Scientist: A glutamate on one strand of our target, a GOLD domain-containing protein from Flavobacteriia, sits against the nanobody's CDR3.

The target is: MKKIAALIGIFLLVVSCSPENDEPNVNYELVPIQNVIIGDELYFGDENIITIQYSRPTTCHGFNGFVYEKDDFTRTIGVQNYVVENADCQAVTGEVIEKDFVFQPTATGMYTFKFWQGKDASGNNIFLELQREVIIQ

The starting nanobody is: EVQLVESGGRLVRTGGSLRLSCAASGSTVSTYPVGWFRQAPGKEREVVALINGLTGRTWHADFVKGRFTISRDNAKNTVYLQMNSLKPEDTAVYYCAAIGILTGKEYWGQGTQVTVSS

Here is the predicted structure of the unmutated complex.
Amino acid sequence: MKKIAALIGIFLLVVSCSPENDEPNVNYELVPIQNVIIGDELYFGDENIITIQYSRPTTCHGFNGFVYEKDDFTRTIGVQNYVVENADCQAVTGEVIEKDFVFQPTATGMYTFKFWQGKDASGNNIFLELQREVIIQ
Amino acid sequence: EVQLVESGGRLVRTGGSLRLSCAASGSTVSTYPVGWFRQAPGKEREVVALINGLTGRTWHADFVKGRFTISRDNAKNTVYLQMNSLKPEDTAVYYCAAIGILTGKEYWGQGTQVTVSS
């Protein structure tokens, strides 16, 4: 159990040096969510827009989508960037990127949303956590 | 909820080939690291092959290198294990598993039996 999960985790962290193919040299990483804009109530069967704000670390970072995990009424969201290697990368400051996450619930009730905000000094994940009710409008 | 369903396991002769499938529902395999694992009777479960959902890069254990290939089809939300040059030692229940990169939660399929006869 623990060895298998650790092995998968290590695989994610170290599989960046594989010369076995001609694929472009890009890496992927989670980037911390800074803020979210989300309505006070959400609507069953509708496309509910949740605006996610983050900053990219360098000019070589680009949006690659959301990592999205569902568990019962809990929804955990993270922002993934690709990172282009072998480029002239410049640090970026003061930039805020907005990306819309579309939430389309199939059940009414109280949902817990967790937005990944990076790790603390001990290496534990930090989440912005909030609750919203999904109702019929 | 993420659900994984393996299929394709059966009885084959030594030297034969077999393709296992792991169909995912409730989330896409492109957002999860996925692996094939196996457990022979009386042995601990061991990792066979991994695919990084983020980059698509693969890893194979030494005991299957050159014989087994993990791959994925994002359009079908399915991960595959192509098994060639099968040996009796490959007899096991094969499981696919995914791990939530944000939560660390493990998702396991029910397993599919592969039996390699002399």

Numbering is sequential along each chain, with no antibody scheme. How do they meet?

Colleague: That glutamate, target E69, hydrogen-bonds to binder I101, L102 and T103, while CDR2 rests on F11 in a hydrophobic target helix. All structures and outcomes here are predictions, unchecked by experiment. Each design is compared with its parent, the best so far.

Scientist: Which direction does binding move with T31S?

Colleague: Nowhere; predicted binding stays flat, so the parent stays. Both small hydroxyl side chains in CDR1 only graze the target, threonine at F66 and V67, serine at Y68.

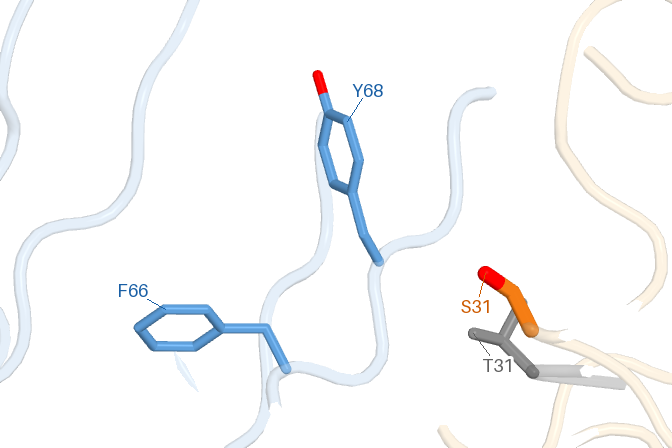
T31S near target F66 and Y68, with the old side chain gray, the new one orange and target residues blue. These views use one predicted model apiece and draw its polar contacts as dashes; the text goes by what most predictions agree on, which may be fewer bonds.

Scientist: Should I51L with N52W be avoided?

Colleague: No, the pair boosts predicted binding and becomes the parent. In CDR2, L51 makes no steady contact, while W52 lies against target V14 where asparagine met F11. The pose shifts, and binder T31, Y32 and R57 gain hydrogen bonds to the target backbone. A large aromatic plausibly suits the greasy helix, but this design cannot separate the edits.

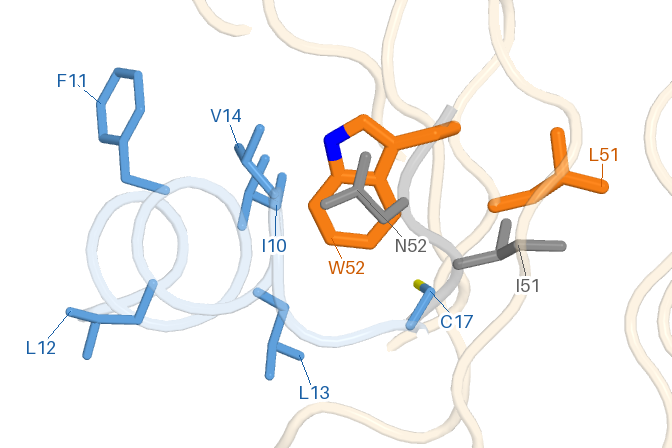
I51L and N52W near target F11 and V14.

Scientist: Does W59S leave binding intact?

Colleague: No, it impairs predicted binding. The tryptophan has no steady target contact in the parent, and the variant cannot be placed reliably, so contacts don't explain the loss.

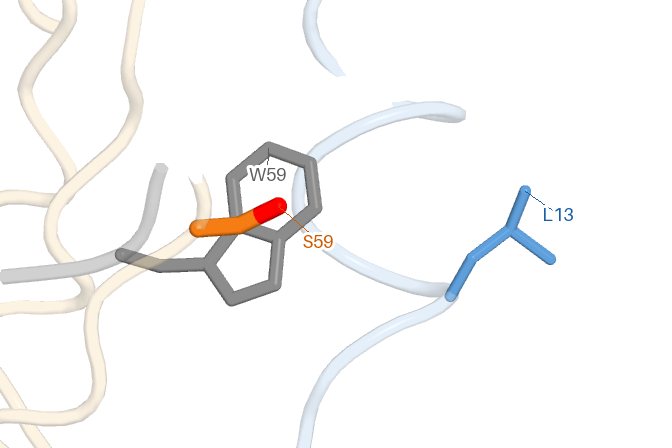
W59S near target L13.

Scientist: Briefly, what is the expected effect of L54G?

Colleague: It is expected to diminish binding. This CDR2 leucine nestles against target G65, F66 and Q80, whereas glycine only brushes Y28, N64 and Q80. Removing the side chain probably costs packing and loosens the loop.

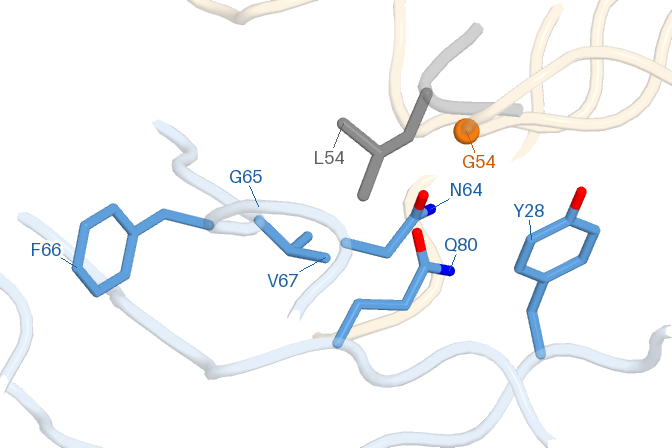
L54G near target Y28, F66 and Q80.

Scientist: Is L54F a tighter or a looser binder than the parent?

Colleague: Looser, by prediction. Phenylalanine still reaches target F66 and Q80 and trades G65 for V67, but binder L50 leaves target I10, and binder R57 leaves target Y28. With glycine also worse, leucine's size and shape seem to matter.

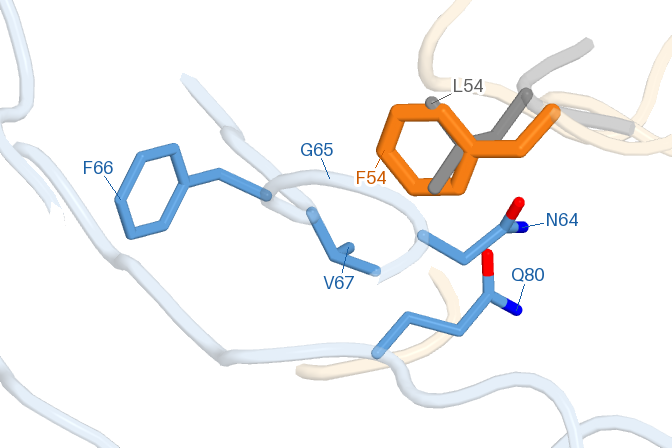
L54F near target F66, V67 and Q80.

Scientist: Which way does R57I move binding?

Colleague: Downward, in the model. Isoleucine keeps arginine's contact with target Y28 and adds V15, but its side chain cannot hydrogen-bond to the V26 backbone. The pose shifts and binder W52 loses target V14, so a long hydrogen-bond donor may help position CDR2.

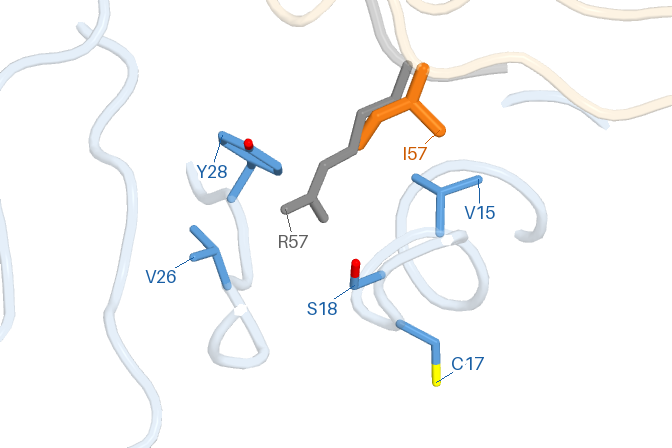
R57I near target V15, V26 and Y28.

Scientist: Should T31M with L102S be avoided?

Colleague: Yes, predicted binding drops sharply, leaving no dependable pose. In the parent, T31 hydrogen-bonds to the target's Y68 backbone, and L102 nests among target L30, V67, I77 and W116, among others. Serine would fill that hydrophobic patch poorly, and methionine lacks the hydroxyl, so either could be responsible.

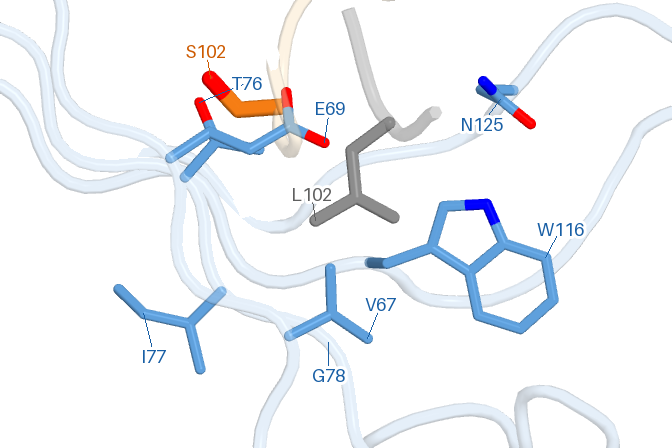
L102S, laid onto the parent's pose, near target V67, I77 and W116.

Scientist: Does R57M with I99N leave binding intact?

Colleague: No, modelled binding is severely impaired and the placement is uncertain. Methionine cannot make arginine's hydrogen bond to target V26, and asparagine puts a polar amide where CDR3's I99 meets target L7 and F11. Both may contribute.

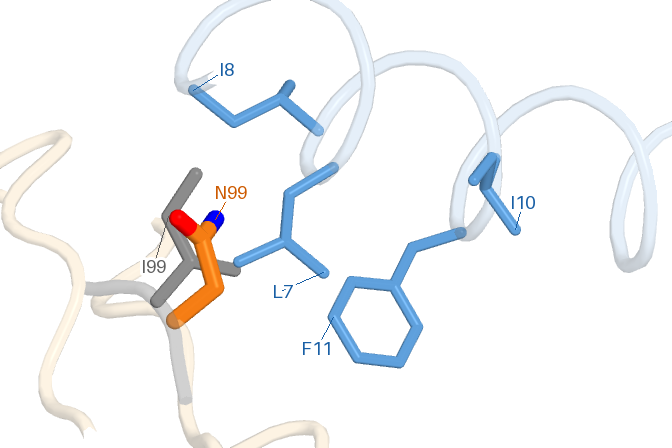
I99N near target L7 and F11.

Scientist: In short, what should I expect from T103R with E106M?

Colleague: Greatly diminished predicted binding, with no trustworthy pose. The parent's T103 hydrogen-bonds to target E69 through both backbone and side chain, while its E106 leans on target L7. Arginine may be too bulky there despite its complementary charge, though neither edit is isolated.

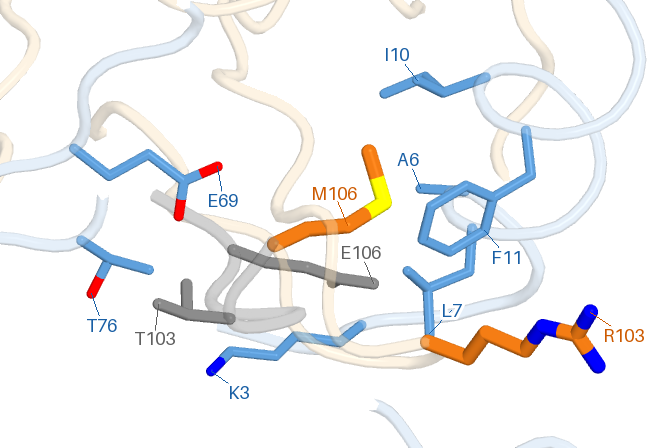
T103R and E106M, laid onto the parent's pose, near target L7, E69 and T76.

Scientist: Is E106D tighter or looser than the parent?

Colleague: Looser, as computed. Aspartate keeps the charge but is a carbon shorter and loses steady contact with target L7. The pose shifts, and binder L50 and W52 lose helix contacts too, suggesting that reach matters here.

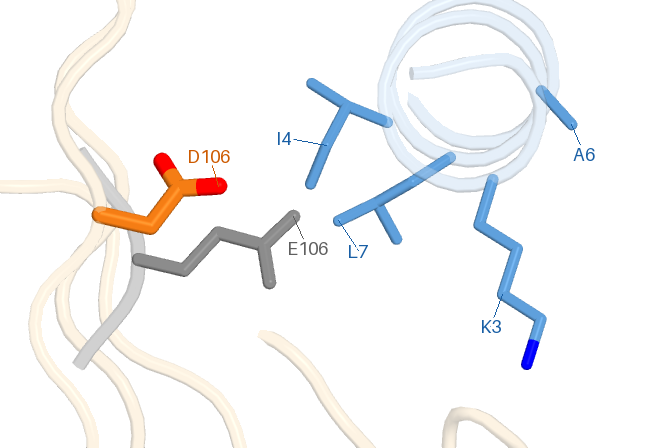
E106D near target K3 and L7.

Scientist: Which direction does binding move with T31S on the current parent?

Colleague: Upward in the prediction, so it is carried forward. Serine only skims target V67 and Y68, without threonine's hydrogen bond, and binder L50 moves from target I10 to V14. Those contacts don't clearly explain the gain. The edit is neutral in the starting design, so its effect appears to depend on context.

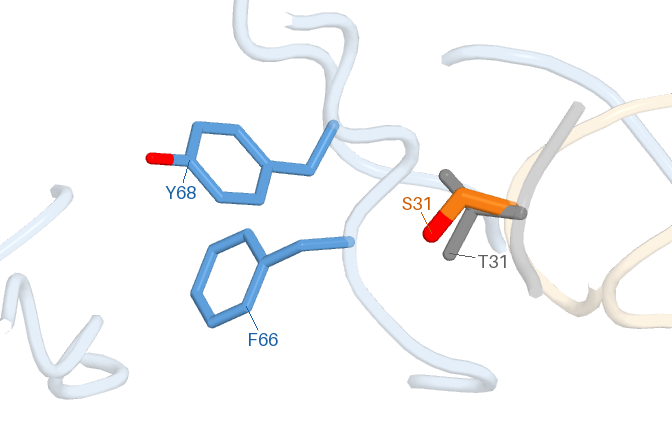
T31S near target F66 and Y68.

Scientist: Should W52N be avoided?

Colleague: Yes, predicted binding drops. Tryptophan covers target V14 and V15, while asparagine hardly reaches F11 and S16, and the pose shifts. With binder L51 unchanged, this isolates a benefit from W52, probably its broad hydrophobic face.

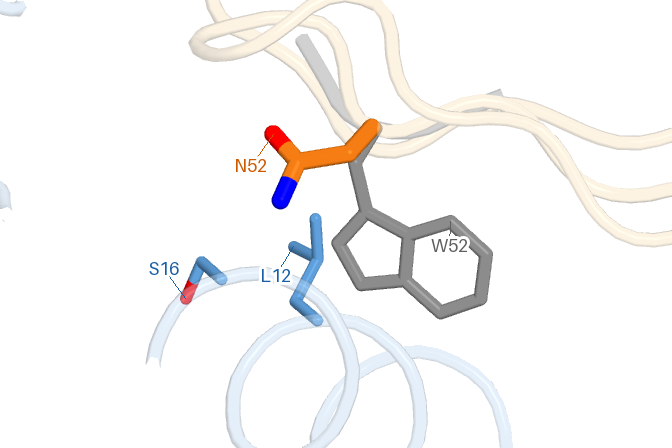
W52N, with the parent laid onto the new pose, near target L12 and S16.

Scientist: Does T55Q leave binding intact?

Colleague: No, it badly impairs predicted binding, and no reliable pose emerges. This CDR2 threonine sits against target Y28, where a compact, branched side chain may fit better than a long, flexible amide.

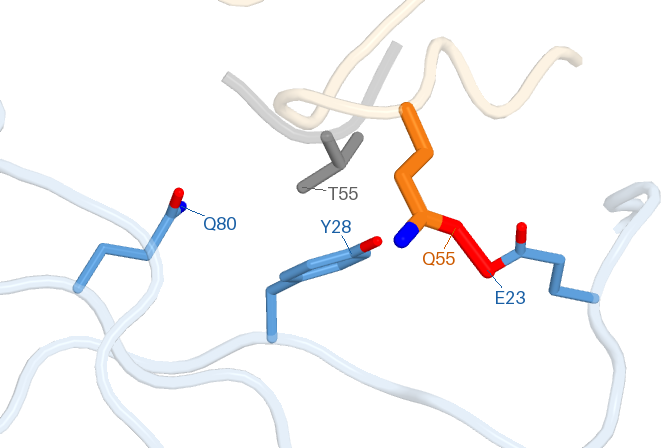
T55Q near target E23, Y28 and Q80.

Scientist: What is the expected effect of S31G?

Colleague: It is expected to weaken binding. The light contact moves from target V67 and Y68 to Y28 and Q80 as the pose shifts, and binder Y32 loses its hydrogen bond to target K70. Glycine may leave CDR1 more flexible than serine or threonine does.

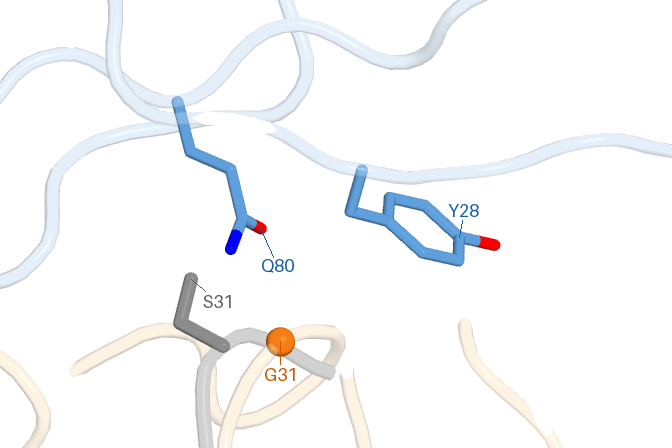
S31G, with the parent laid onto the new pose, near target Y28 and Q80.

Scientist: Relative to the parent, is P33N tighter or looser?

Colleague: Much tighter by prediction, and it becomes the parent. Both residues lie against target F11, so the differences arise elsewhere. Binder S27 replaces Y32 in hydrogen-bonding to the target's K70 backbone, binder L50 regains target I10, and binder L54 moves from target G65 and F66 to Y28. Releasing proline's backbone constraint may let the loops settle differently.

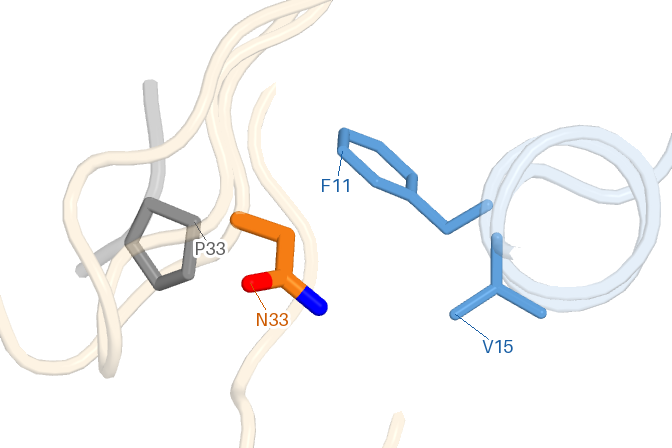
P33N near target F11 and V15.

Scientist: Which way does binding go with A98M?

Colleague: It stays level in the model, so the parent keeps alanine. Either residue merely grazes target L7, so the extra length apparently finds little to hold.

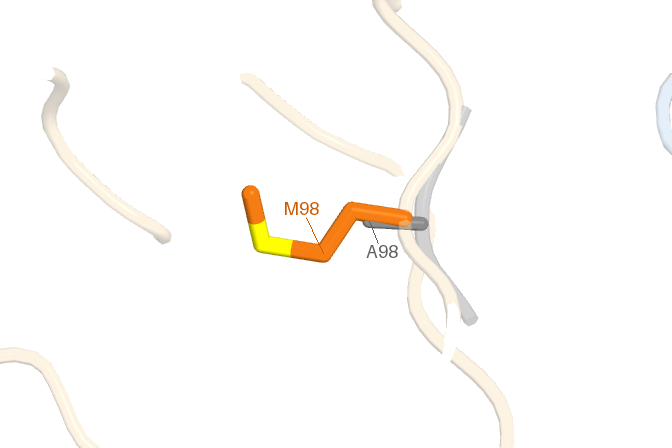
A98M, with no target residue close enough to be drawn.

Scientist: Should N33Y be avoided?

Colleague: Yes, predicted binding falls steeply. Tyrosine still meets target F11, but binder L54 loses target Y28 and binder E106 loses target L7. Proline, asparagine and tyrosine all touch F11, so that contact cannot explain their ranking; tyrosine's bulk may disturb the wider fit.

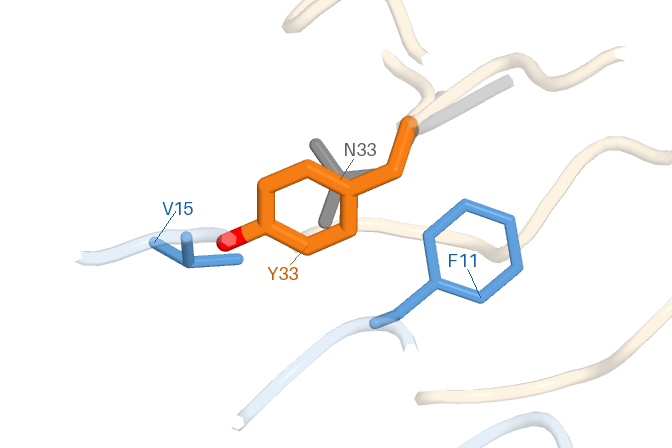
N33Y near target F11 and V15.

Scientist: Does L51I leave binding intact?

Colleague: Yes, predicted binding is essentially untouched, and the parent stays. Both isomers scarcely contact target F11, which supports N52W as the useful half of the earlier pair.

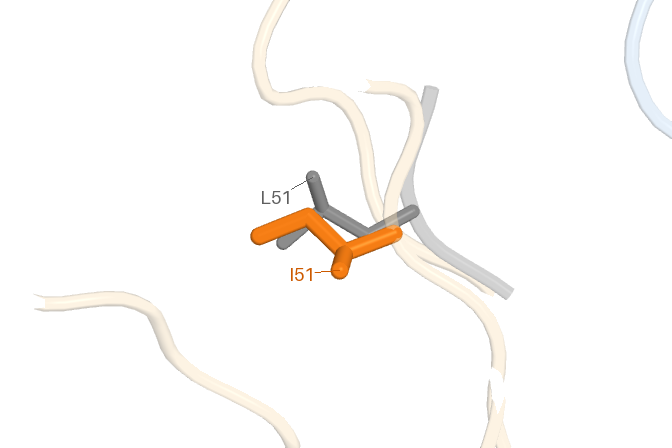
L51I, with no target residue close enough to be drawn.

Scientist: Which design ranks best overall?

Colleague: The one carrying T31S, P33N, I51L and N52W. It is predicted to bind far better than the start, with a confidently modelled interface.

Its sequence is: EVQLVESGGRLVRTGGSLRLSCAASGSTVSSYNVGWFRQAPGKEREVVALLWGLTGRTWHADFVKGRFTISRDNAKNTVYLQMNSLKPEDTAVYYCAAIGILTGKEYWGQGTQVTVSS

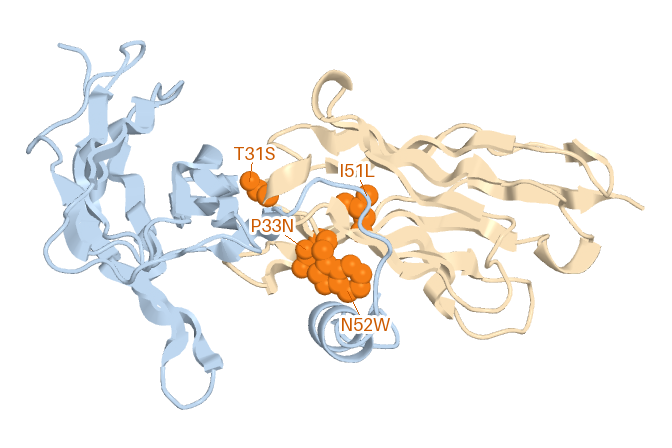
The whole final complex, with the target pale blue, the binder pale orange and side chains that differ from the start as orange spheres.

Scientist: So what does this target want from a binder?

Colleague: Along the target's strands, the predictions favor a CDR3 whose backbone hydrogen-bonds to target E69. Binder L102 fills the neighboring hydrophobic patch, T103 supplies a hydroxyl, and K105 forms a salt bridge with target D71, though no design isolates their contributions. Against the target's helix, around L7, F11 and V14, they favor a large aromatic at binder position 52, alongside hydrophobic L50 and I99.

Elsewhere on the binder, they favor serine at 31, asparagine at 33, leucine's shape at 54, compact threonine at 55, hydrogen-bonding arginine at 57, tryptophan at 59 and glutamate's reach at 106. Positions 51 and 98 tolerate the swaps tried. The predictions argue against glycine at 31 or 54, phenylalanine at 54 and the paired edits that disturb CDR3's contacts, and, most strongly among single edits, against tyrosine at 33 and glutamine at 55.